The starting design was a 114-residue nanobody modelled against ketohydroxyglutarate aldolase from a Pseudonocardiaceae bacterium, or possibly just one domain of that protein.

Target sequence: MERIVVAVDDEHLDVLPEVVELMRGAGMVVDQVAEVVGTVTGAIEPSAVATLQALPGVAGVDRQRGFHLPPPDSPIQ

Starting nanobody: QVQLQESGGGLVQAGGSLRLSCAASGSISSSNLAGWYRQAPGKQREFVAISMNTVILYAGSVKGRFTISRDNAKNTVYLQMNSLEPEDTAVYYCNVIIRGVLYWGQGTQVTVSA

This is the structural model for those sequences.
């Protein structure tokens, strides 16, 4: 599974619980729902990202990919 | 393994209606996400309608004209399309998610002539 952040568009914030249920139905393991900012964090299989991106209310999906720099949890950064 | 087969597409004049069917080879329930998507030539696949439990949502461009429904006893998902417009011309795909696995159908062509 790959870690992701999903942005929910403003028009669907009033139905955010419904959109989150659709995200779970698309195979997303939901970790956190930040209702004020309209973001949902969790994990999904890469093969299902396209379905998640196509769901109603999903404005964007950001993948938490690695960087070319040392990881943020490294003590030497 | 679940296979999906769409049917009911075809050529229709603007203002007409079509009913698409998506037959699943395995059991589906209301808790399984089922949806319709479409893709016109040269465009990205776009959301049309989705159903899971009590959640039913439509793309704004089809709301009021299209209705998704299900007959779980027949393992079939439907899309009733009314007041068709030329911009509805596309290949229509159904999908379902069963135990975390995403299945897509092969698509059925819908062509709306002016």
């Amino acid at each position: 599974m790959e870690r992701i952040v999903v942005a929910v568009d403003d028009e669907h914030l009033d139905v955010l619980p419904e959109v989150v249920e659709l995200m779970r139905g698309a195979g997303m393991v939901v970790d956190q729902v930040a209702e004020v900012v309209g973001t949902v964090t969790g994990a999904i299989e890469p093969s299902a990202v396209a379905t998640l991106q196509a769901l109603p209310g999903v404005a964007g999906v950001d993948r938490q990919r690695g960087f070319h720099l040392p990881p943020p949890d490294s003590p030497i950064q | 393994q679940v296979q999906l087969q769409e049917s009911g597409g075809g050529l229709v004049q603007a203002g007409g209606s079509l009913r698409l069917s998506c037959a699943a080879s395995g059991s589906i329930s209301s808790s399984n996400l089922a949806g319709w998507y479409r893709q016109a030539p040269g465009k990205q696949r776009e959301f049309v309608a989705i159903s899971m439990n009590t959640v039913i949502l439509y793309a704004g461009s089809v709301k009021g004209r299209f209705t998704i429904s299900r007959d779980n006893a027949k393992n079939t998902v439907y899309l009733q399309m009314n007041s068709l417009e030329p911009e509805d011309t596309a290949v229509y795909y159904c999908n379902v998610i069963i135990r975390g696995v995403l299945y897509w159908g092969q698509g059925t062509q819908v062509t709306v002539s002016a």

Residues are numbered sequentially along each chain, not by an antibody scheme. Every structure and every effect on binding described here was computed, not measured.

The nanobody sat across two helical stretches of the target and an adjoining loop. Its CDR2 residues I50, M52, V55 and L57 gathered around the target's helical L22, together with L33 from CDR1. In CDR3, I97 rested on target A26 and L102 on target T51, while framework residues Y37 and F47 met target A54 and P56, respectively. This design was the first reference, meaning the best design so far, on which each trial was built and against which it was judged.

## Trial 1: I50F and V55I

The prediction was that I50F and V55I, both in CDR2, would together weaken binding. I50 had lain against target L22 and P56, and V55 against target E18 and L22, but the variant could not be placed with confidence. Both mutations added hydrophobic bulk, so crowding around L22 was plausible, though neither could be blamed individually. The reference was unchanged.

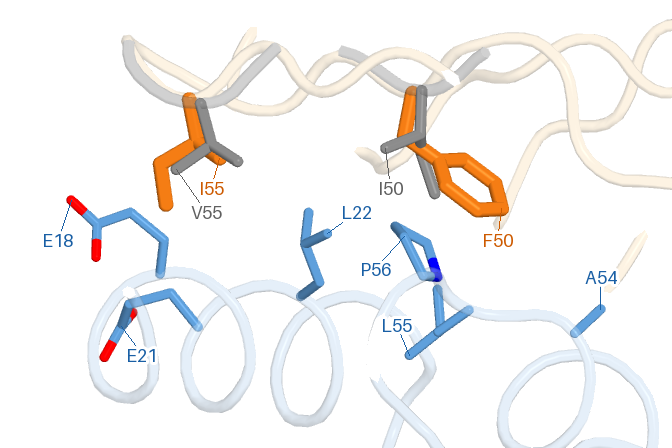
I50F and V55I near target E18, L22 and P56, with old side chains in gray, new ones in orange and target residues in blue. Dashes in these pictures mark polar contacts in a single prediction; only those that persist from model to model count as bonds in the text.

## Trial 2: M52I

The CDR2 variant M52I was expected to bind far worse and was dropped. Methionine had stretched across target E21 and L22, whereas isoleucine gave no reliable pose. Isoleucine is also hydrophobic, but it is shorter and branches next to the backbone, so it may have lacked the reach to cover this part of the helix.

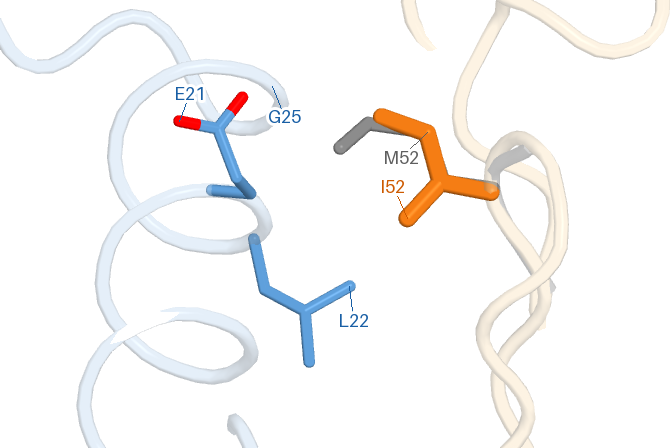
M52I laid onto the earlier design's pose, beside target E21, L22 and G25.

## Trial 3: V55T and L57S

For V55T with L57S, the predicted outcome was a large loss of affinity. Both original CDR2 side chains had touched target L22, with V55 also meeting target E18 and L57 reaching target P56. The variant's position was uncertain. Two hydroxyl-bearing side chains probably made poorer cover for a leucine, although their effects were not separated. The starting design remained the reference.

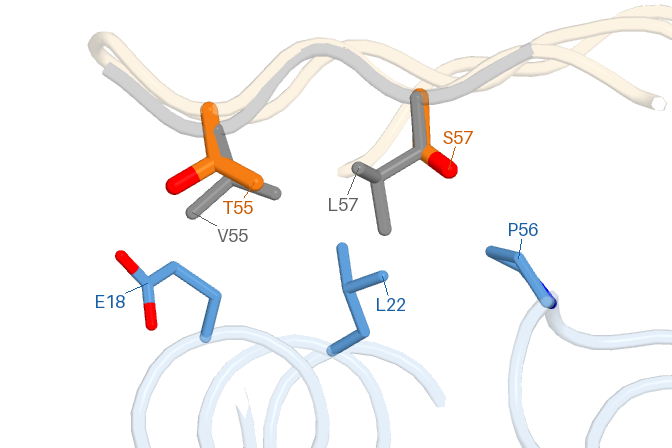
V55T and L57S laid onto the earlier design's pose, near target E18, L22 and P56.

## Trial 4: M52Y

Computed against the reference, M52Y came out positive for binding. Tyrosine kept methionine's contacts with target E21 and L22 and extended to G25. Glycine leaves an open patch on a helix, which a broad, flat ring may cover well.

The surrounding interface adjusted too. Binder Y37 gained a hydrogen bond to the backbone of target A54, V55 picked up target E21, and I97 reached target T51, while L57 let go of target P56. M52Y was carried forward in the new reference.

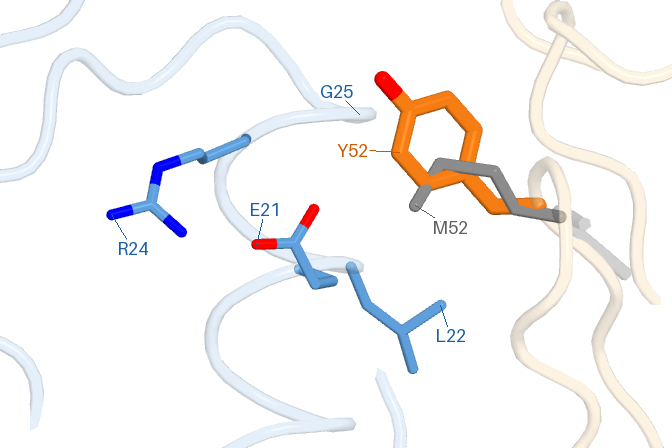
M52Y beside target E21, L22, R24 and G25.

## Trial 5: V55I

With V55I made on its own, predicted affinity slipped. Isoleucine touched the same target residues as valine, E18, E21 and L22, so the contacts did not explain the loss. The extra carbon found no new partner and may have fitted awkwardly against the helix. Valine stayed.

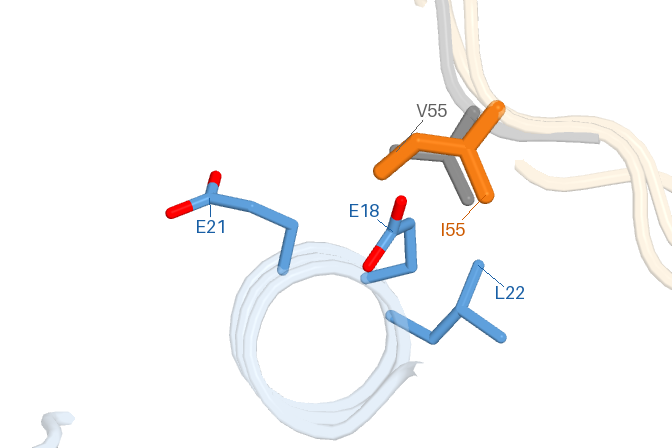
V55I beside target E18, E21 and L22.

## Trial 6: I97V and L102Y

The CDR3 pair I97V and L102Y left modelled affinity badly compromised. I97 had bridged target A26 and T51, and L102 had only grazed T51. In the variant, the nanobody took a different pose: V97 had no consistent partner, while Y102 lay against target A34, V36 and V37 and hydrogen-bonded to the backbone of E35. These new contacts belonged to another arrangement, so they could not be read as additions to the old interface. Neither mutation was kept.

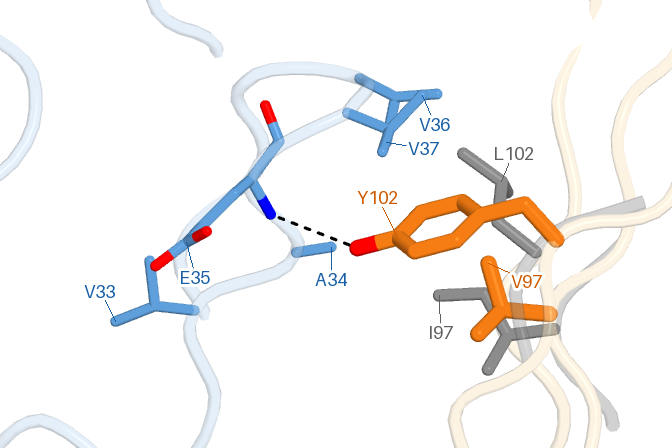
L102Y and I97V, with the old binder laid onto the new pose, near target A34, E35, V36 and V37.

## Trial 7: L57W

According to the prediction, L57W would make binding weaker. In the reference, this CDR2 leucine touched target V15 and E18. Tryptophan kept both, added H12, V19, L22 and P56, and formed a hydrogen bond to E18. The contacts alone did not account for the result; perhaps accommodating the large ring cost more than the wider footprint returned. Leucine was retained.

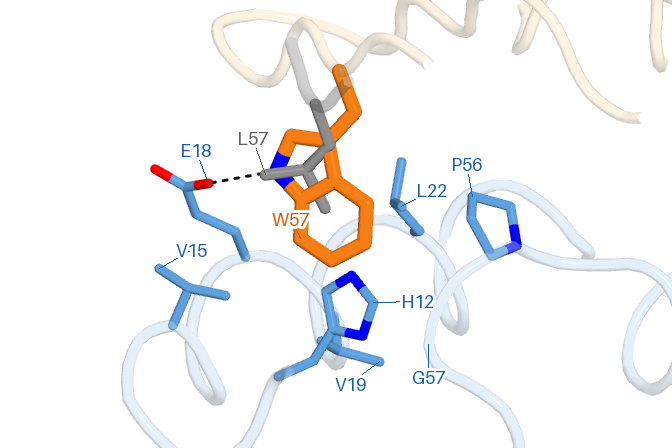
L57W among target H12, V15, E18, V19, L22 and P56.

## Trial 8: G100H

The G100H variant was predicted to bind about as well as the reference. This CDR3 glycine had brushed target A48, and histidine leaned on target G27 instead. The loop apparently had room for a side chain but gained nothing from this one, so glycine stayed.

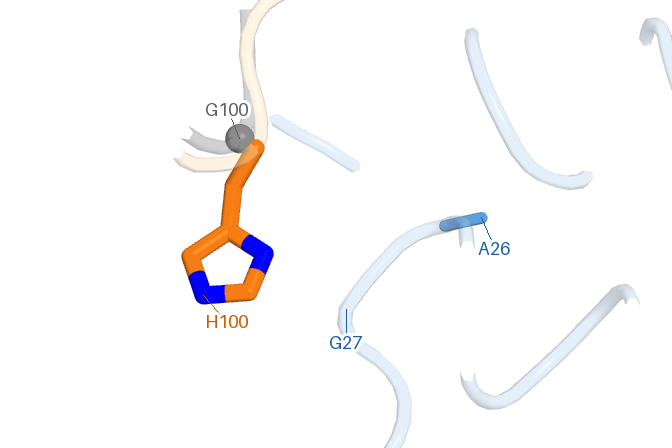
G100H near target A26 and G27.

## Trial 9: Y52F

For Y52F, the computed result was a loss of affinity. Phenylalanine covered target E21, L22 and G25 just as tyrosine had, leaving the missing hydroxyl as the only chemical difference. No hydrogen bond from that hydroxyl to the target had appeared, so the reason was unclear. A polar tip might simply sit more comfortably near the charged E21. The reference kept Y52.

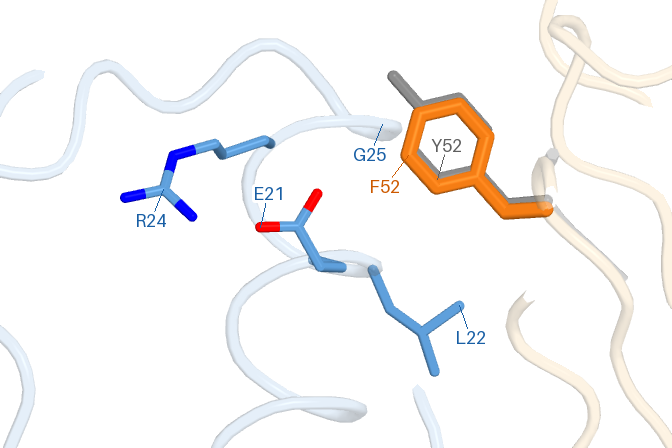
Y52F beside target E21, L22, R24 and G25.

## Trial 10: Y52A

Compared with the reference, Y52A was computed to be strongly negative for binding and was discarded. A methyl group replaced the ring that had spanned target E21, L22 and G25, and no dependable pose emerged. Alongside the isoleucine result, this suggested that position 52 needed a side chain long enough to lie along the helix.

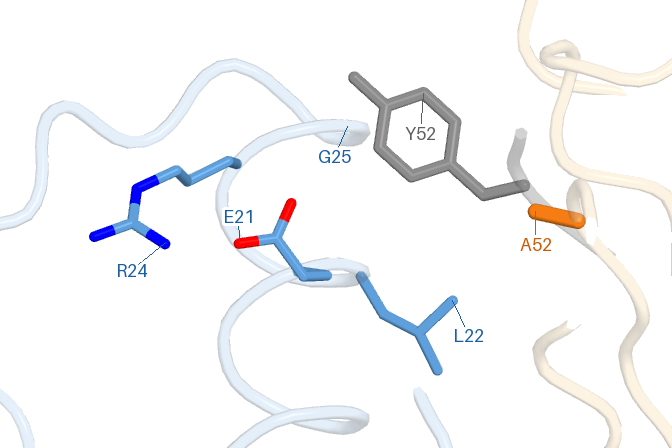
Y52A with target E21, L22, R24 and G25.

## Trial 11: L33F and I97P

When L33F in CDR1 was combined with I97P in CDR3, predicted affinity fell steeply. L33 had contacted target L22, G25 and L55, and I97 had contacted target A26 and T51. The variant could not be reliably positioned. Phenylalanine may have crowded the helix, or proline may have reshaped CDR3 while removing a useful side chain. Both mutations were left behind.

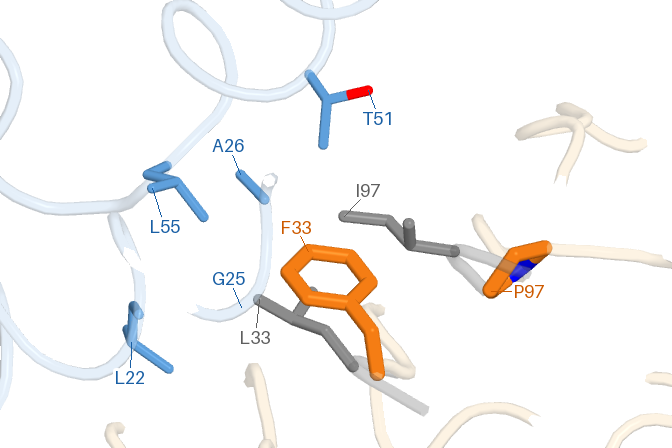
L33F and I97P near target L22, G25, A26, T51 and L55.

## Trial 12: L33P and V101T

With L33P in CDR1 and V101T in CDR3, modelled affinity was greatly improved. Proline kept only target G25, giving up leucine's contacts with L22 and L55. V101 had made no lasting contact, and threonine merely skimmed target T51, but the backbone of neighbouring binder G100 gained a hydrogen bond to T51.

A compact, rigid proline might have let the helix settle more comfortably, and threonine might have helped position the CDR3 backbone. Neither was tried alone, so the credit belonged to the pair. Both joined M52Y in the new reference.

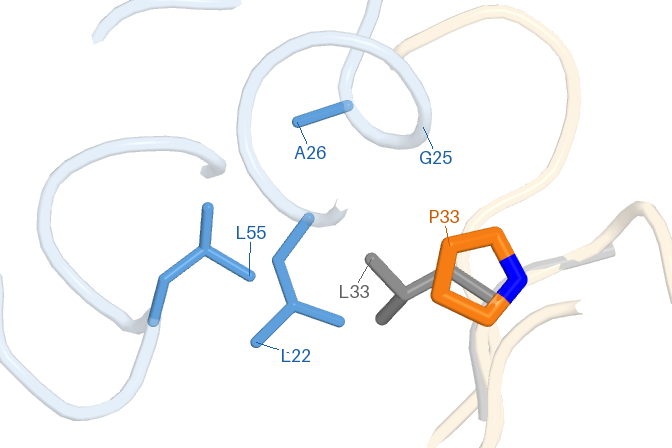
L33P beside target L22, G25, A26 and L55.

## Trial 13: R99G

On this prediction, R99G would make little difference to binding. Neither arginine nor glycine at this CDR3 position held a stable contact with the target, which probably explained why so drastic a change in size and charge was tolerated. The reference kept arginine.

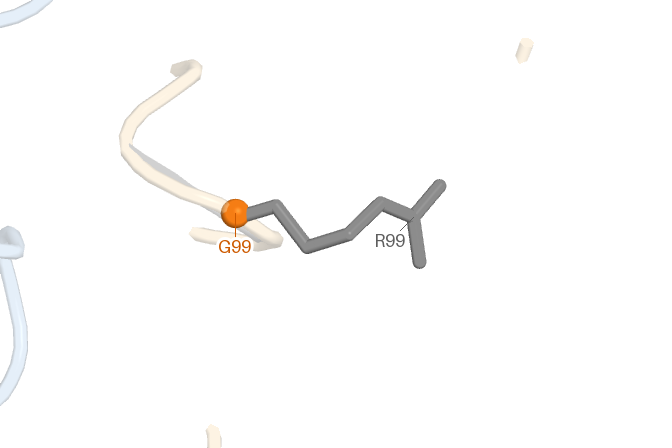
R99G, with no target residue close enough to be drawn.

## Trial 14: I50R and T101D

The variant carrying I50R and T101D was expected to bind much worse. I50 had sat against target L22 and P56, while T101 lay at the fringe of target T51. With both replaced, no convincing pose was found. Burying arginine against nonpolar residues would likely be costly, but aspartate could also have disturbed CDR3. Neither was adopted.

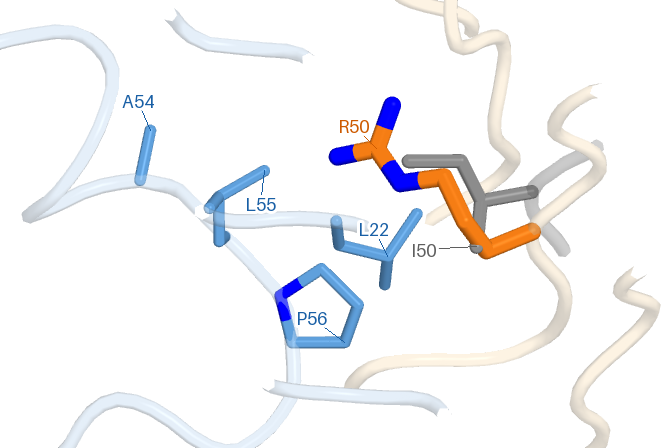
I50R near target L22, A54, L55 and P56.

## Trial 15: L57Q

L57Q brought a large predicted loss of affinity. Glutamine formed a hydrogen bond to target E18 but lost leucine's packing against V15 and E18. A surface hydrogen bond competes with water and may have been poor compensation. Tryptophan had also bonded to E18 without benefit, which suggested that a moderately sized nonpolar side chain suited this spot. L57 stayed.

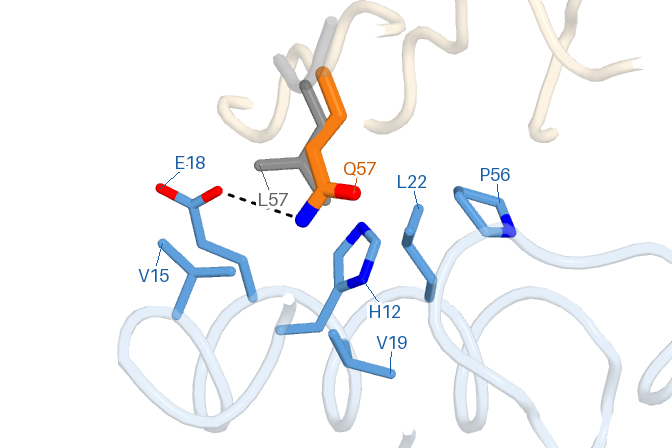
L57Q near target V15, E18, V19 and L22.

## Trial 16: L102F

Set against the reference, L102F was computed to be sharply negative for binding and was not kept. Leucine had rested on target T51, and phenylalanine kept that contact while adding A54, so the contacts offered no obvious cause. Both variants with an aromatic ring at this CDR3 position fared badly, hinting at a shape mismatch, although the tyrosine had come with a second mutation.

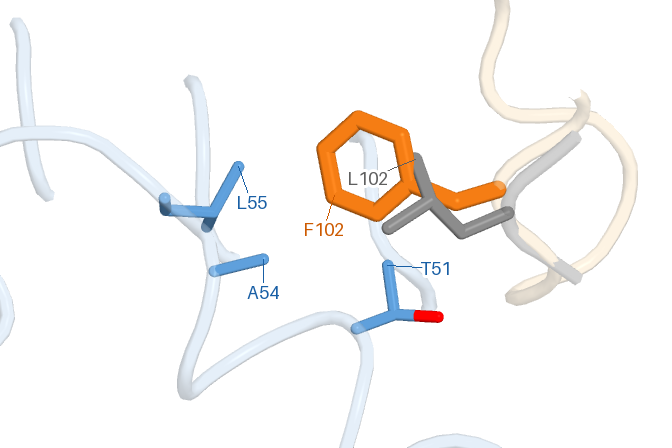
L102F beside target T51, A54 and L55.

## The resulting design

The best design overall came from trial 12. It carried L33P, M52Y and V101T and was predicted to bind far better than the start, with a confidently modelled interface.

Final nanobody: QVQLQESGGGLVQAGGSLRLSCAASGSISSSNPAGWYRQAPGKQREFVAISYNTVILYAGSVKGRFTISRDNAKNTVYLQMNSLEPEDTAVYYCNVIIRGTLYWGQGTQVTVSA

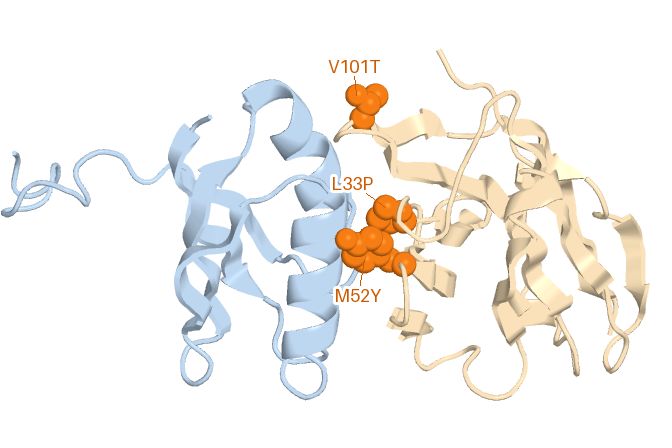
The whole final complex, with the target in pale blue, the binder in pale orange and the side chains from L33P, M52Y and V101T as orange spheres.

## What this target wanted

The predictions favored a closely fitted, largely hydrophobic CDR2 surface on and around the helix bearing target L22. That meant isoleucine at binder position 50 against L22 and P56, valine at 55 against E18, E21 and L22, and leucine at 57 against V15 and E18. At binder position 52 they favored tyrosine, hydroxyl included, reaching across to target G25.

They also favored proline at binder position 33 paired with threonine at 101. Aliphatic I97 and L102 met target T51, and framework F47 covered target P56. The hydrogen bonds in the best design joined binder Y37 to the backbone of target A54, and the backbone of binder G100 to target T51. Positions 99 and 100 each tolerated the one substitution tried.

The predictions argued against short side chains at binder position 52, extra bulk at 55, 57 or 102, and trading the packing at 57 for a polar contact. Phenylalanine at 33, phenylalanine or arginine at 50, replacements for I97 and aspartate at 101 were also suspect, though each appeared only in a pair. Throughout, a good fit seemed to matter more to predicted affinity than touching more of the target.